# Review of a minibinder against NinB

The surface covered by the starting binder lay toward the C-terminus of the NinB protein from Alcaligenaceae: one face of a helix, the loop after it, and a short helix at the end of the chain. All structures and binding outcomes here were computational predictions, and none was measured experimentally.

Target sequence: MDKRRIRVTPATRQMLVQAILTAPDGHYVAIQEPNRSLNQNAKLHALCGDIAAQMKWMGRQLGVEDWKRLLVDSWMRETNRMQLVPSLDGKGVVALGQQTRALGVKDMADLIESIQAFGAMNSVQWSDEPHIPGWVQQ

Starting minibinder, 73 residues: MSLKEKLKKAFKVLLKHKQAYRGMGEDFDEVYFTGDSELTKRLIEKLKRMKRYLAKNPEVARLIEEAIEILEQ

The predicted pose of the binder on its target:
Amino acid sequence: MDKRRIRVTPATRQMLVQAILTAPDGHYVAIQEPNRSLNQNAKLHALCGDIAAQMKWMGRQLGVEDWKRLLVDSWMRETNRMQLVPSLDGKGVVALGQQTRALGVKDMADLIESIQAFGAMNSVQWSDEPHIPGWVQQ
Amino acid sequence: MSLKEKLKKAFKVLLKHKQAYRGMGEDFDEVYFTGDSELTKRLIEKLKRMKRYLAKNPEVARLIEEAIEILEQ
């Protein structure tokens, strides 16, 4: 549970070396490229949660997952990714392929930006603490 | 002015409003530590998109424009 994720930078490099040297035997160390898609999925969910807490759709209170579906649907239509198939009874259409886990890092970033724009246009107040680079204060 | 100095000055302008720097810190970090010119170009284009998205909030849009001007010096 208590995985430590520390970005390798000139400022952290020596501390990371020391952490490896003092790590208990049997622990794993992983060095990987920045995993923007995992952070992106958590960010997407948090943005949808803030929207769900502050907005109604057509007078209705929707949950986080319902808002996510609406926002992803809108984005897919705007970017020509919408997969529409007939319903099984032939009387309507069903949108397929709204799984965000299949999106690459670039597409996921675009979706997140679209959702941020939607919330901003509707005066949504975001609850997350935006990242401030450590070097800004120096 | 060096790229790192431009990035620091630009981000300090964005810090004046949470909506101006939201979503930007990671991209600024990446450009700061790599110095990559293509990533710098992408950062500037992202700031331009965010300025357009936030046009209804003129104080935020102004901060973003000021940051863009610093980076494009």

Binder helices 1 and 2 gathered around target H131 to V136, and the loop between them lay against target W126 to I132. Binder helix 3 met target E113 and A117. Each trial was made from, and compared with, the best design so far, called the incumbent.

## Around the target's C-terminal stretch

In trial 1, predicted affinity after F11Y was reduced. F11, on binder helix 1, had rested against target I132, P133 and V136, whereas the variant could not be placed reliably. The added hydroxyl may have been costly to bury among these nonpolar side chains.

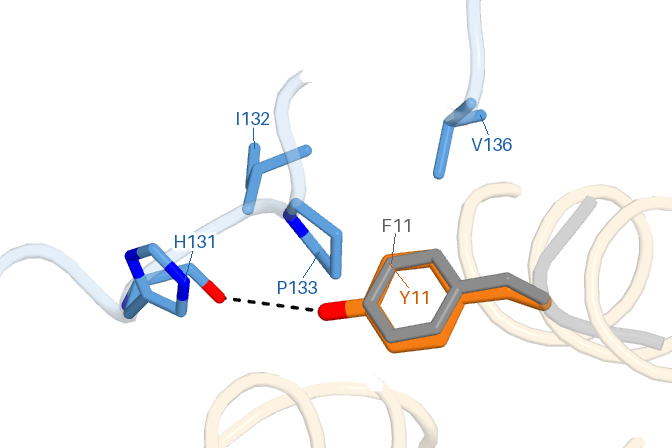
F11Y near target I132, P133 and V136, with the old side chain gray, the new one orange and target residues blue. The close-ups each come from a single predicted structure, whose polar contacts are dashed; the text goes by what most predictions agree on, which may be fewer bonds.

Trial 2 evaluated F11I, and this binder was predicted to bind more weakly than the incumbent. Again no dependable pose emerged. Isoleucine is hydrophobic but shorter and branched, so the two trials together suggested that this patch suited both the shape and the nonpolar character of phenylalanine.

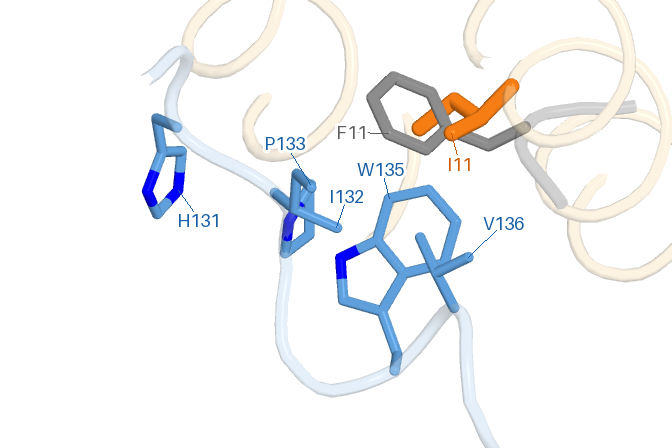
F11I beside target I132, P133, W135 and V136.

Swapped into the incumbent in trial 3, F28N+F33R+R49P impaired modelled binding. Binder F28 and F33, on helix 2, had flanked target W135, while R49, on helix 3, had formed a salt bridge with target E113. The variant's placement was uncertain. Lost aromatic packing, a lost charge pair or a proline within a helix could each have contributed.

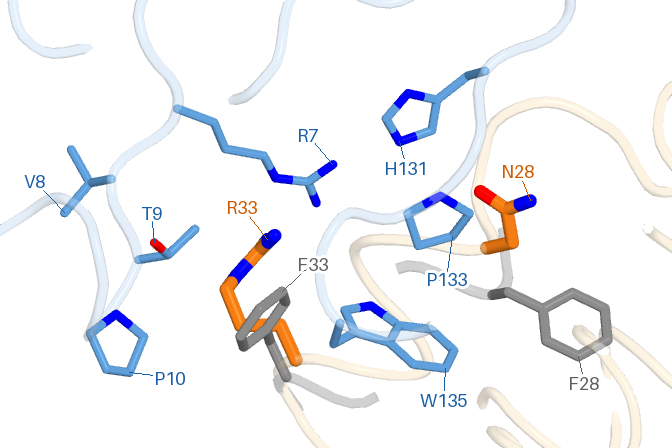
F28N and F33R, with the variant laid onto the earlier pose, shown with target R7 to P10, H131, P133 and W135.

Computed affinity fell after R22P in trial 4. In the binder's first loop, R22 had lain against target W126 and P130 and paired with D128. The variant had no trustworthy pose, but proline could not have supplied that charge and may also have constrained the loop unfavorably.

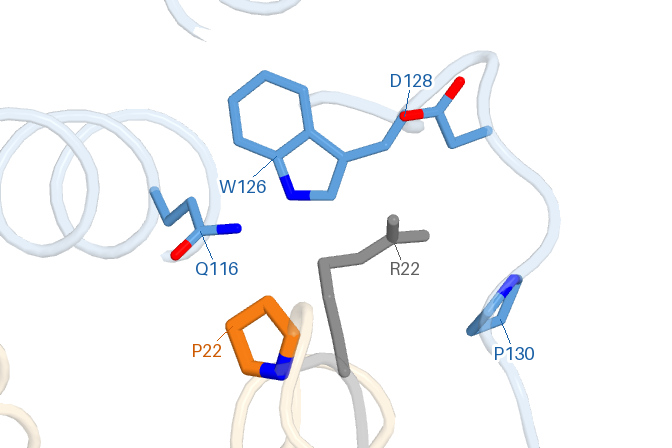
R22P near target Q116, W126, D128 and P130.

Trial 5 tested Y32R, which was predicted to bind about as strongly as the incumbent. On binder helix 2, arginine leaned on target W135 as tyrosine had, while binder F33 moved from W135 to target L16 and A19. A long side chain with a flat end could apparently stand in for the ring. The mutation was not kept.

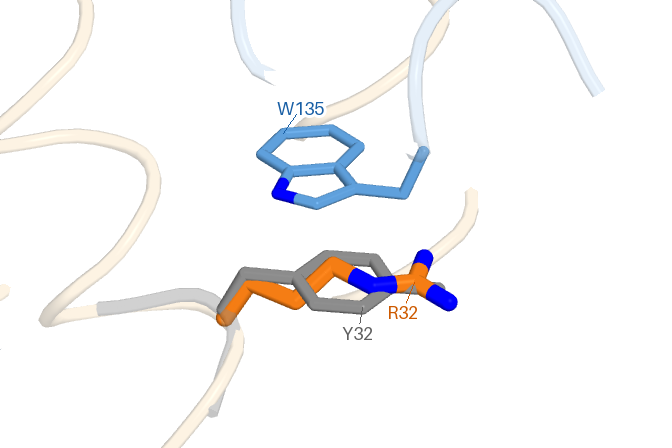
Y32R beside target W135, with the old binder laid onto the new pose.

Introduced in trial 6, K12R+K18P+Q19A left modelled binding essentially unaltered. On binder helix 1, R12 kept the contact with target V136 and added hydrogen bonds to the backbone of V136 and Q138. In the binder loop, P18 gave up lysine's salt bridge to target E129 and its packing against P130, while position 19 stayed peripheral. Gains and losses may have cancelled, and the starting design remained the incumbent.

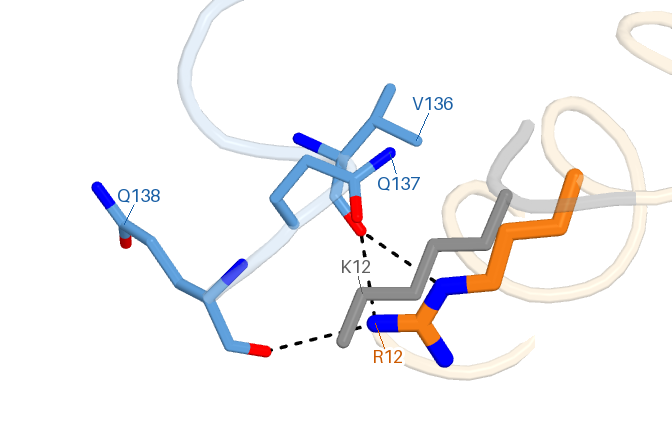
K12R beside target V136, Q137 and Q138.

## The target's helical face and the adjoining loop

Predicted affinity after M50R, in trial 7, was greatly improved. On binder helix 3, methionine had rested against target E113 without answering its charge, whereas arginine kept the packing and added a salt bridge. Nearby, binder R49 and Y53 came against target D110, and binder R52 formed a salt bridge with it.

Binder K18 and R49 lost their salt bridges to target E129 and E113, respectively, and binder Y53 left target A117. A better charge match with the acidic helix face probably outweighed these losses. M50R was carried forward.

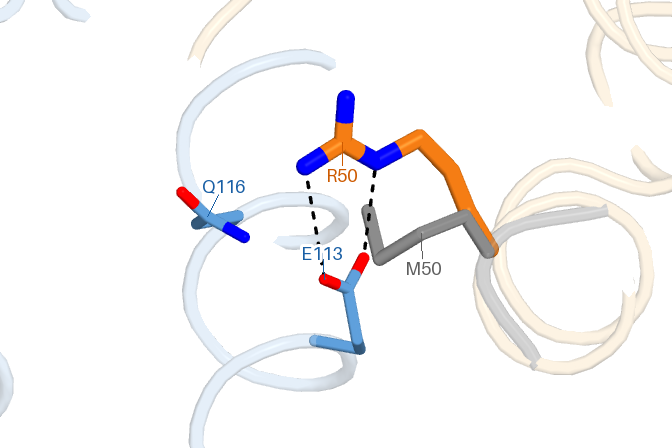
M50R near target E113 and Q116, with the old binder laid onto the new pose.

Trial 8 evaluated G23W, and binding was predicted to be weaker than the incumbent's. Glycine in the binder's first loop had only grazed target K43. Tryptophan reached target K43, L47, Q116, W126 and D128, hydrogen bonding to the last, and binder R50 gained a hydrogen bond to target Q116. These added contacts did not explain the decline; the loop may have needed glycine's small size or backbone freedom.

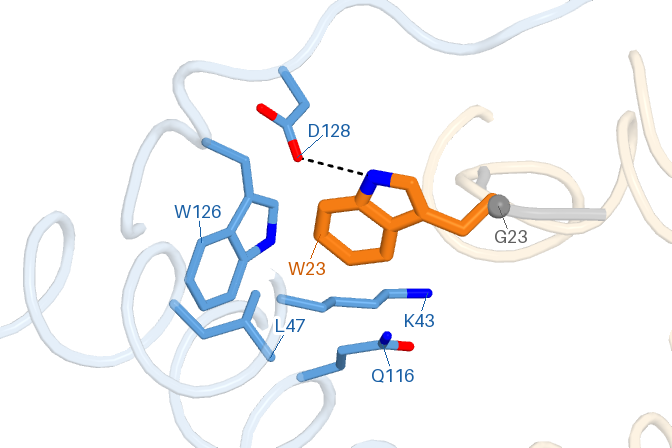
G23W among target K43, L47, Q116, W126 and D128.

Placed in the incumbent in trial 9, N57M boosted modelled binding. Asparagine, in the loop after binder helix 3, had made no lasting contact. Methionine settled against target A120 and M121, and binder K56 also met M121. A flexible nonpolar side chain plausibly suited this hydrophobic end of the target helix, and N57M was kept.

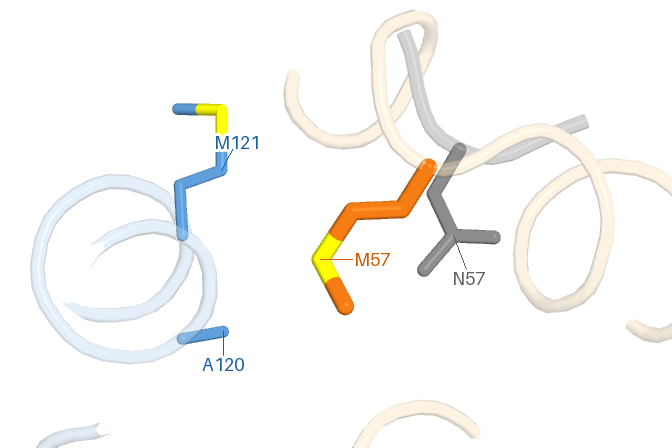
N57M beside target A120 and M121.

Computed affinity was about unchanged after R49Q in trial 10. Binder R49 had touched target A109, D110 and E113, with a salt bridge to D110. Glutamine stayed against D110 and E113 and hydrogen bonded to D110, suggesting that a neutral polar contact sufficed in this background. The incumbent retained R49.

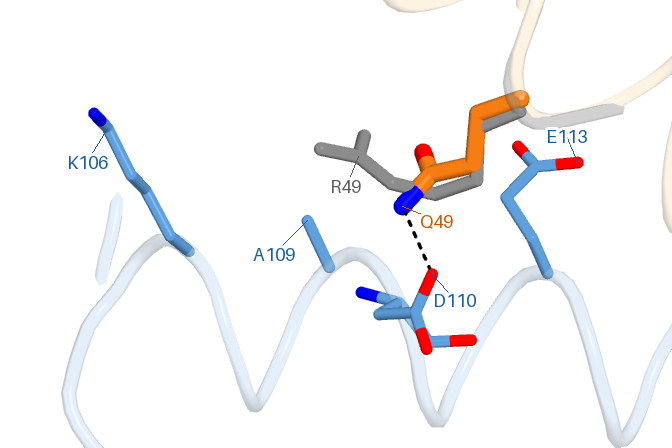
R49Q near target K106, A109, D110 and E113.

## Across both parts of the interface

Trial 11 tested K12R+Q19A+Y21L, giving a binder predicted to bind more strongly than the incumbent. Binder R12 added a hydrogen bond to the backbone of target V136. In the binder loop, A19 only brushed target A120, and L21 only brushed target P130 and I132, where their predecessors had packed.

Binder K18 traded contact with target P130 for a hydrogen bond to Q125, and binder R22 gained packing against target Q116. Binder L15 and R49 lost touch with target I132 and A109, respectively. K12R and Q19A had also appeared in trial 6, but with a different partner and background, so no single mutation could be credited. All three were carried forward.

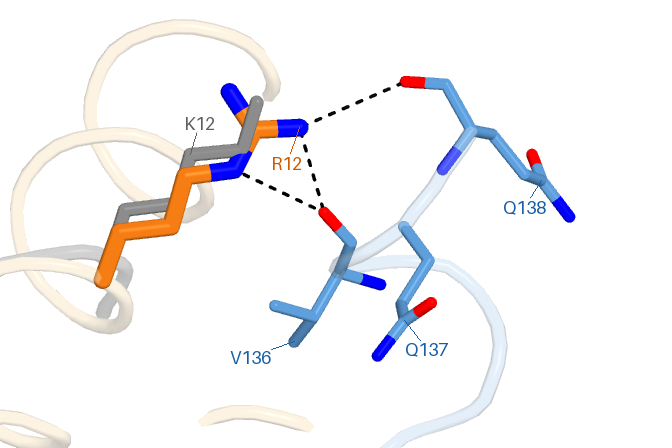
K12R with target V136 to Q138.

Swapped in for trial 12, K8I+R22M+Y53G severely impaired predicted binding. On binder helix 1, I8 touched target W135 as lysine had. Binder M22 still lay against target W126 but lost arginine's salt bridge to D128 and hydrogen bond to Q116. On binder helix 3, G53 gave up tyrosine's hydrogen bonds to target W75 and D110 and its packing along D110, E113 and S114. The losses at binder positions 22 and 53 seemed the likeliest causes, though the trial did not separate the mutations.

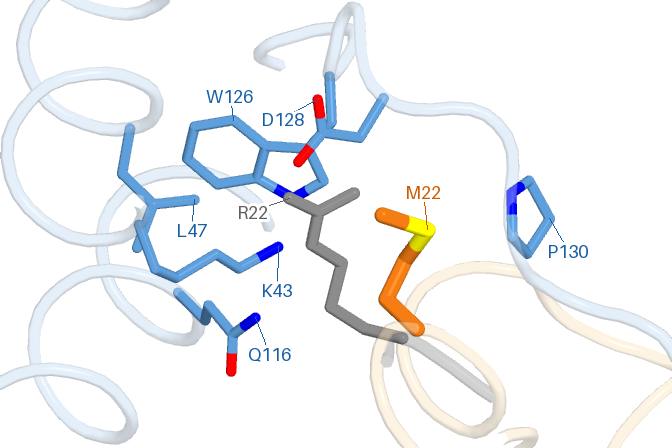
R22M among target K43, Q116, W126, D128 and P130.

In trial 13, modelled affinity after K8I+K18P+K46R was reduced. Binder I8 again kept contact with target W135, and R46 on helix 3 turned a glancing contact with target E113 into a salt bridge. However, binder P18 lost the hydrogen bond to target Q125, and binder R12 no longer packed against target V136. The cause remained unclear, particularly as K18P had been tolerated in the combination of trial 6.

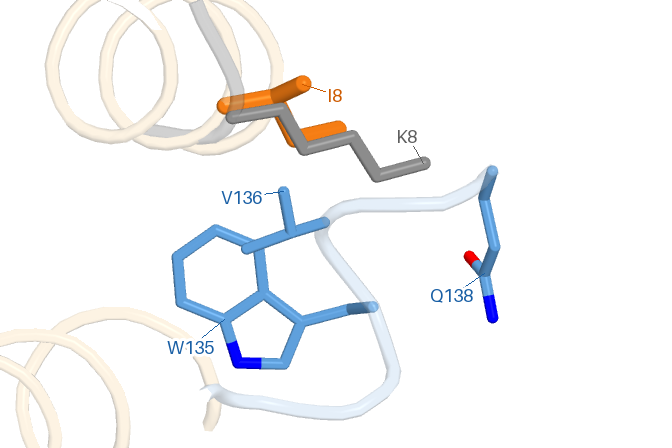
K8I beside target W135, V136 and Q138.

Trial 14 evaluated G23E, which was predicted to bind far more weakly than the incumbent. Where glycine had hardly reached target K43, glutamate formed a salt bridge with it, but also brought a negative charge close to target D128. Binder R12 lost its packing against target V136. Repulsion may have contributed, although the decline with uncharged tryptophan suggested that losing glycine was itself costly.

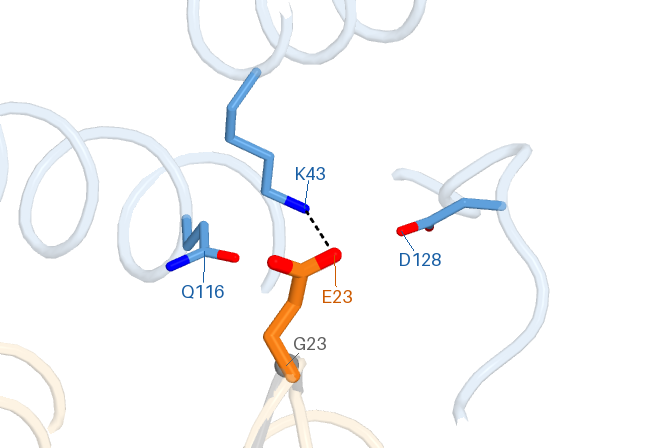
G23E near target K43, Q116 and D128.

Introduced in trial 15, Y32M made little difference to computed binding. Methionine took over tyrosine's contact with target W135. Binder F11 gained contact with W135 as binder F33 lost it, binder E26 formed a salt bridge with target R5, and binder R12 lost packing against target V136. As with Y32R, a long side chain appeared to serve without an aromatic ring. Y32 was retained.

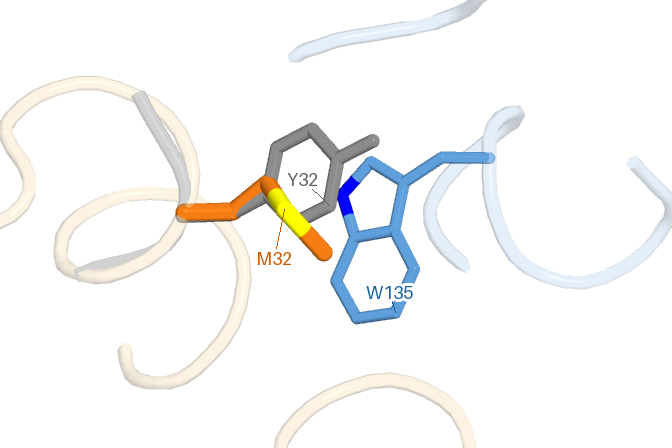
Y32M beside target W135, with the old binder laid onto the new pose.

Predicted affinity dropped after Y53S in trial 16. Serine only skimmed target A117 and M121, losing tyrosine's hydrogen bonds to W75 and D110 and its packing along the target helix. Binder R50 also lost packing against target E113. A hydroxyl alone was apparently insufficient without the ring's reach and surface, in keeping with the variant that carried Y53G.

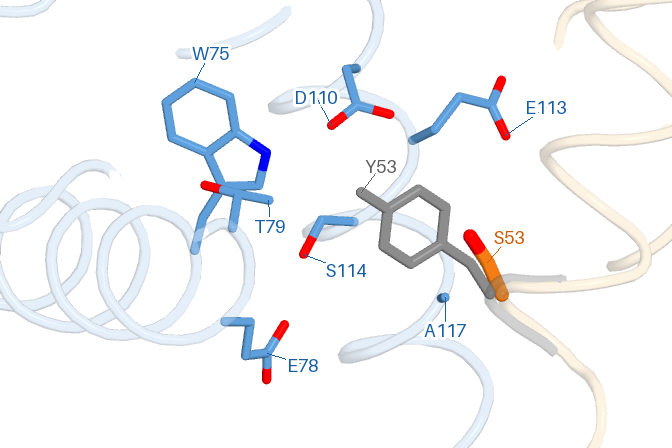
Y53S shown with target W75, D110, E113, S114 and A117.

## The interface as a whole

The best design was the incumbent from trial 11, carrying K12R+Q19A+Y21L+M50R+N57M. It was predicted to bind far better than the start, and its interface was modelled with confidence.

Final sequence: MSLKEKLKKAFRVLLKHKAALRGMGEDFDEVYFTGDSELTKRLIEKLKRRKRYLAKMPEVARLIEEAIEILEQ

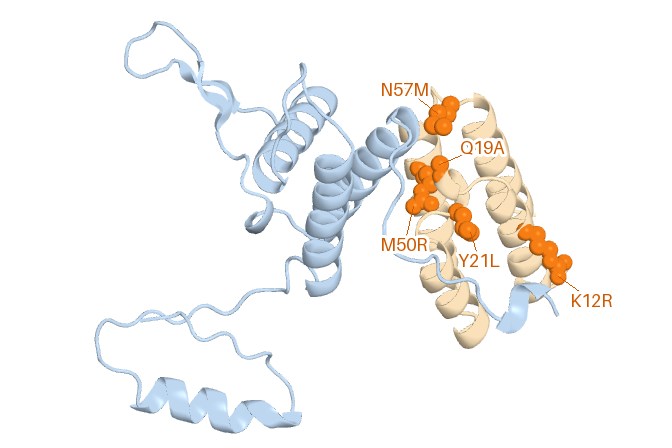
The final complex, with the target pale blue, the binder pale orange and side chains that differ from the start as orange spheres.

Along the target helix, the predictions favored arginine at binder position 50 against target E113, tyrosine at 53 reaching target W75 and D110, and methionine at 57 over target A120 and M121. Binder position 49 accepted either arginine or glutamine.

Around the target's C-terminal stretch, they favored phenylalanine at binder position 11 against target I132, P133 and V136, and arginine at 22 paired with target D128, followed by glycine at 23. Binder position 32 accepted tyrosine, arginine or methionine against target W135. Support for binder R12, A19, L21, F28 and F33 came only from combined mutations, and binder D29, which hydrogen bonded to target H131 and W135, was never varied.

Within the binder, the predictions argued against tyrosine or isoleucine at 11, proline at 22, bulky or acidic residues at 23, and a small side chain at 53. Extra contacts alone did not ensure better modelled binding: the clearest gains came from placing positive charge against the target helix's acidic patch and a nonpolar side chain against its hydrophobic end.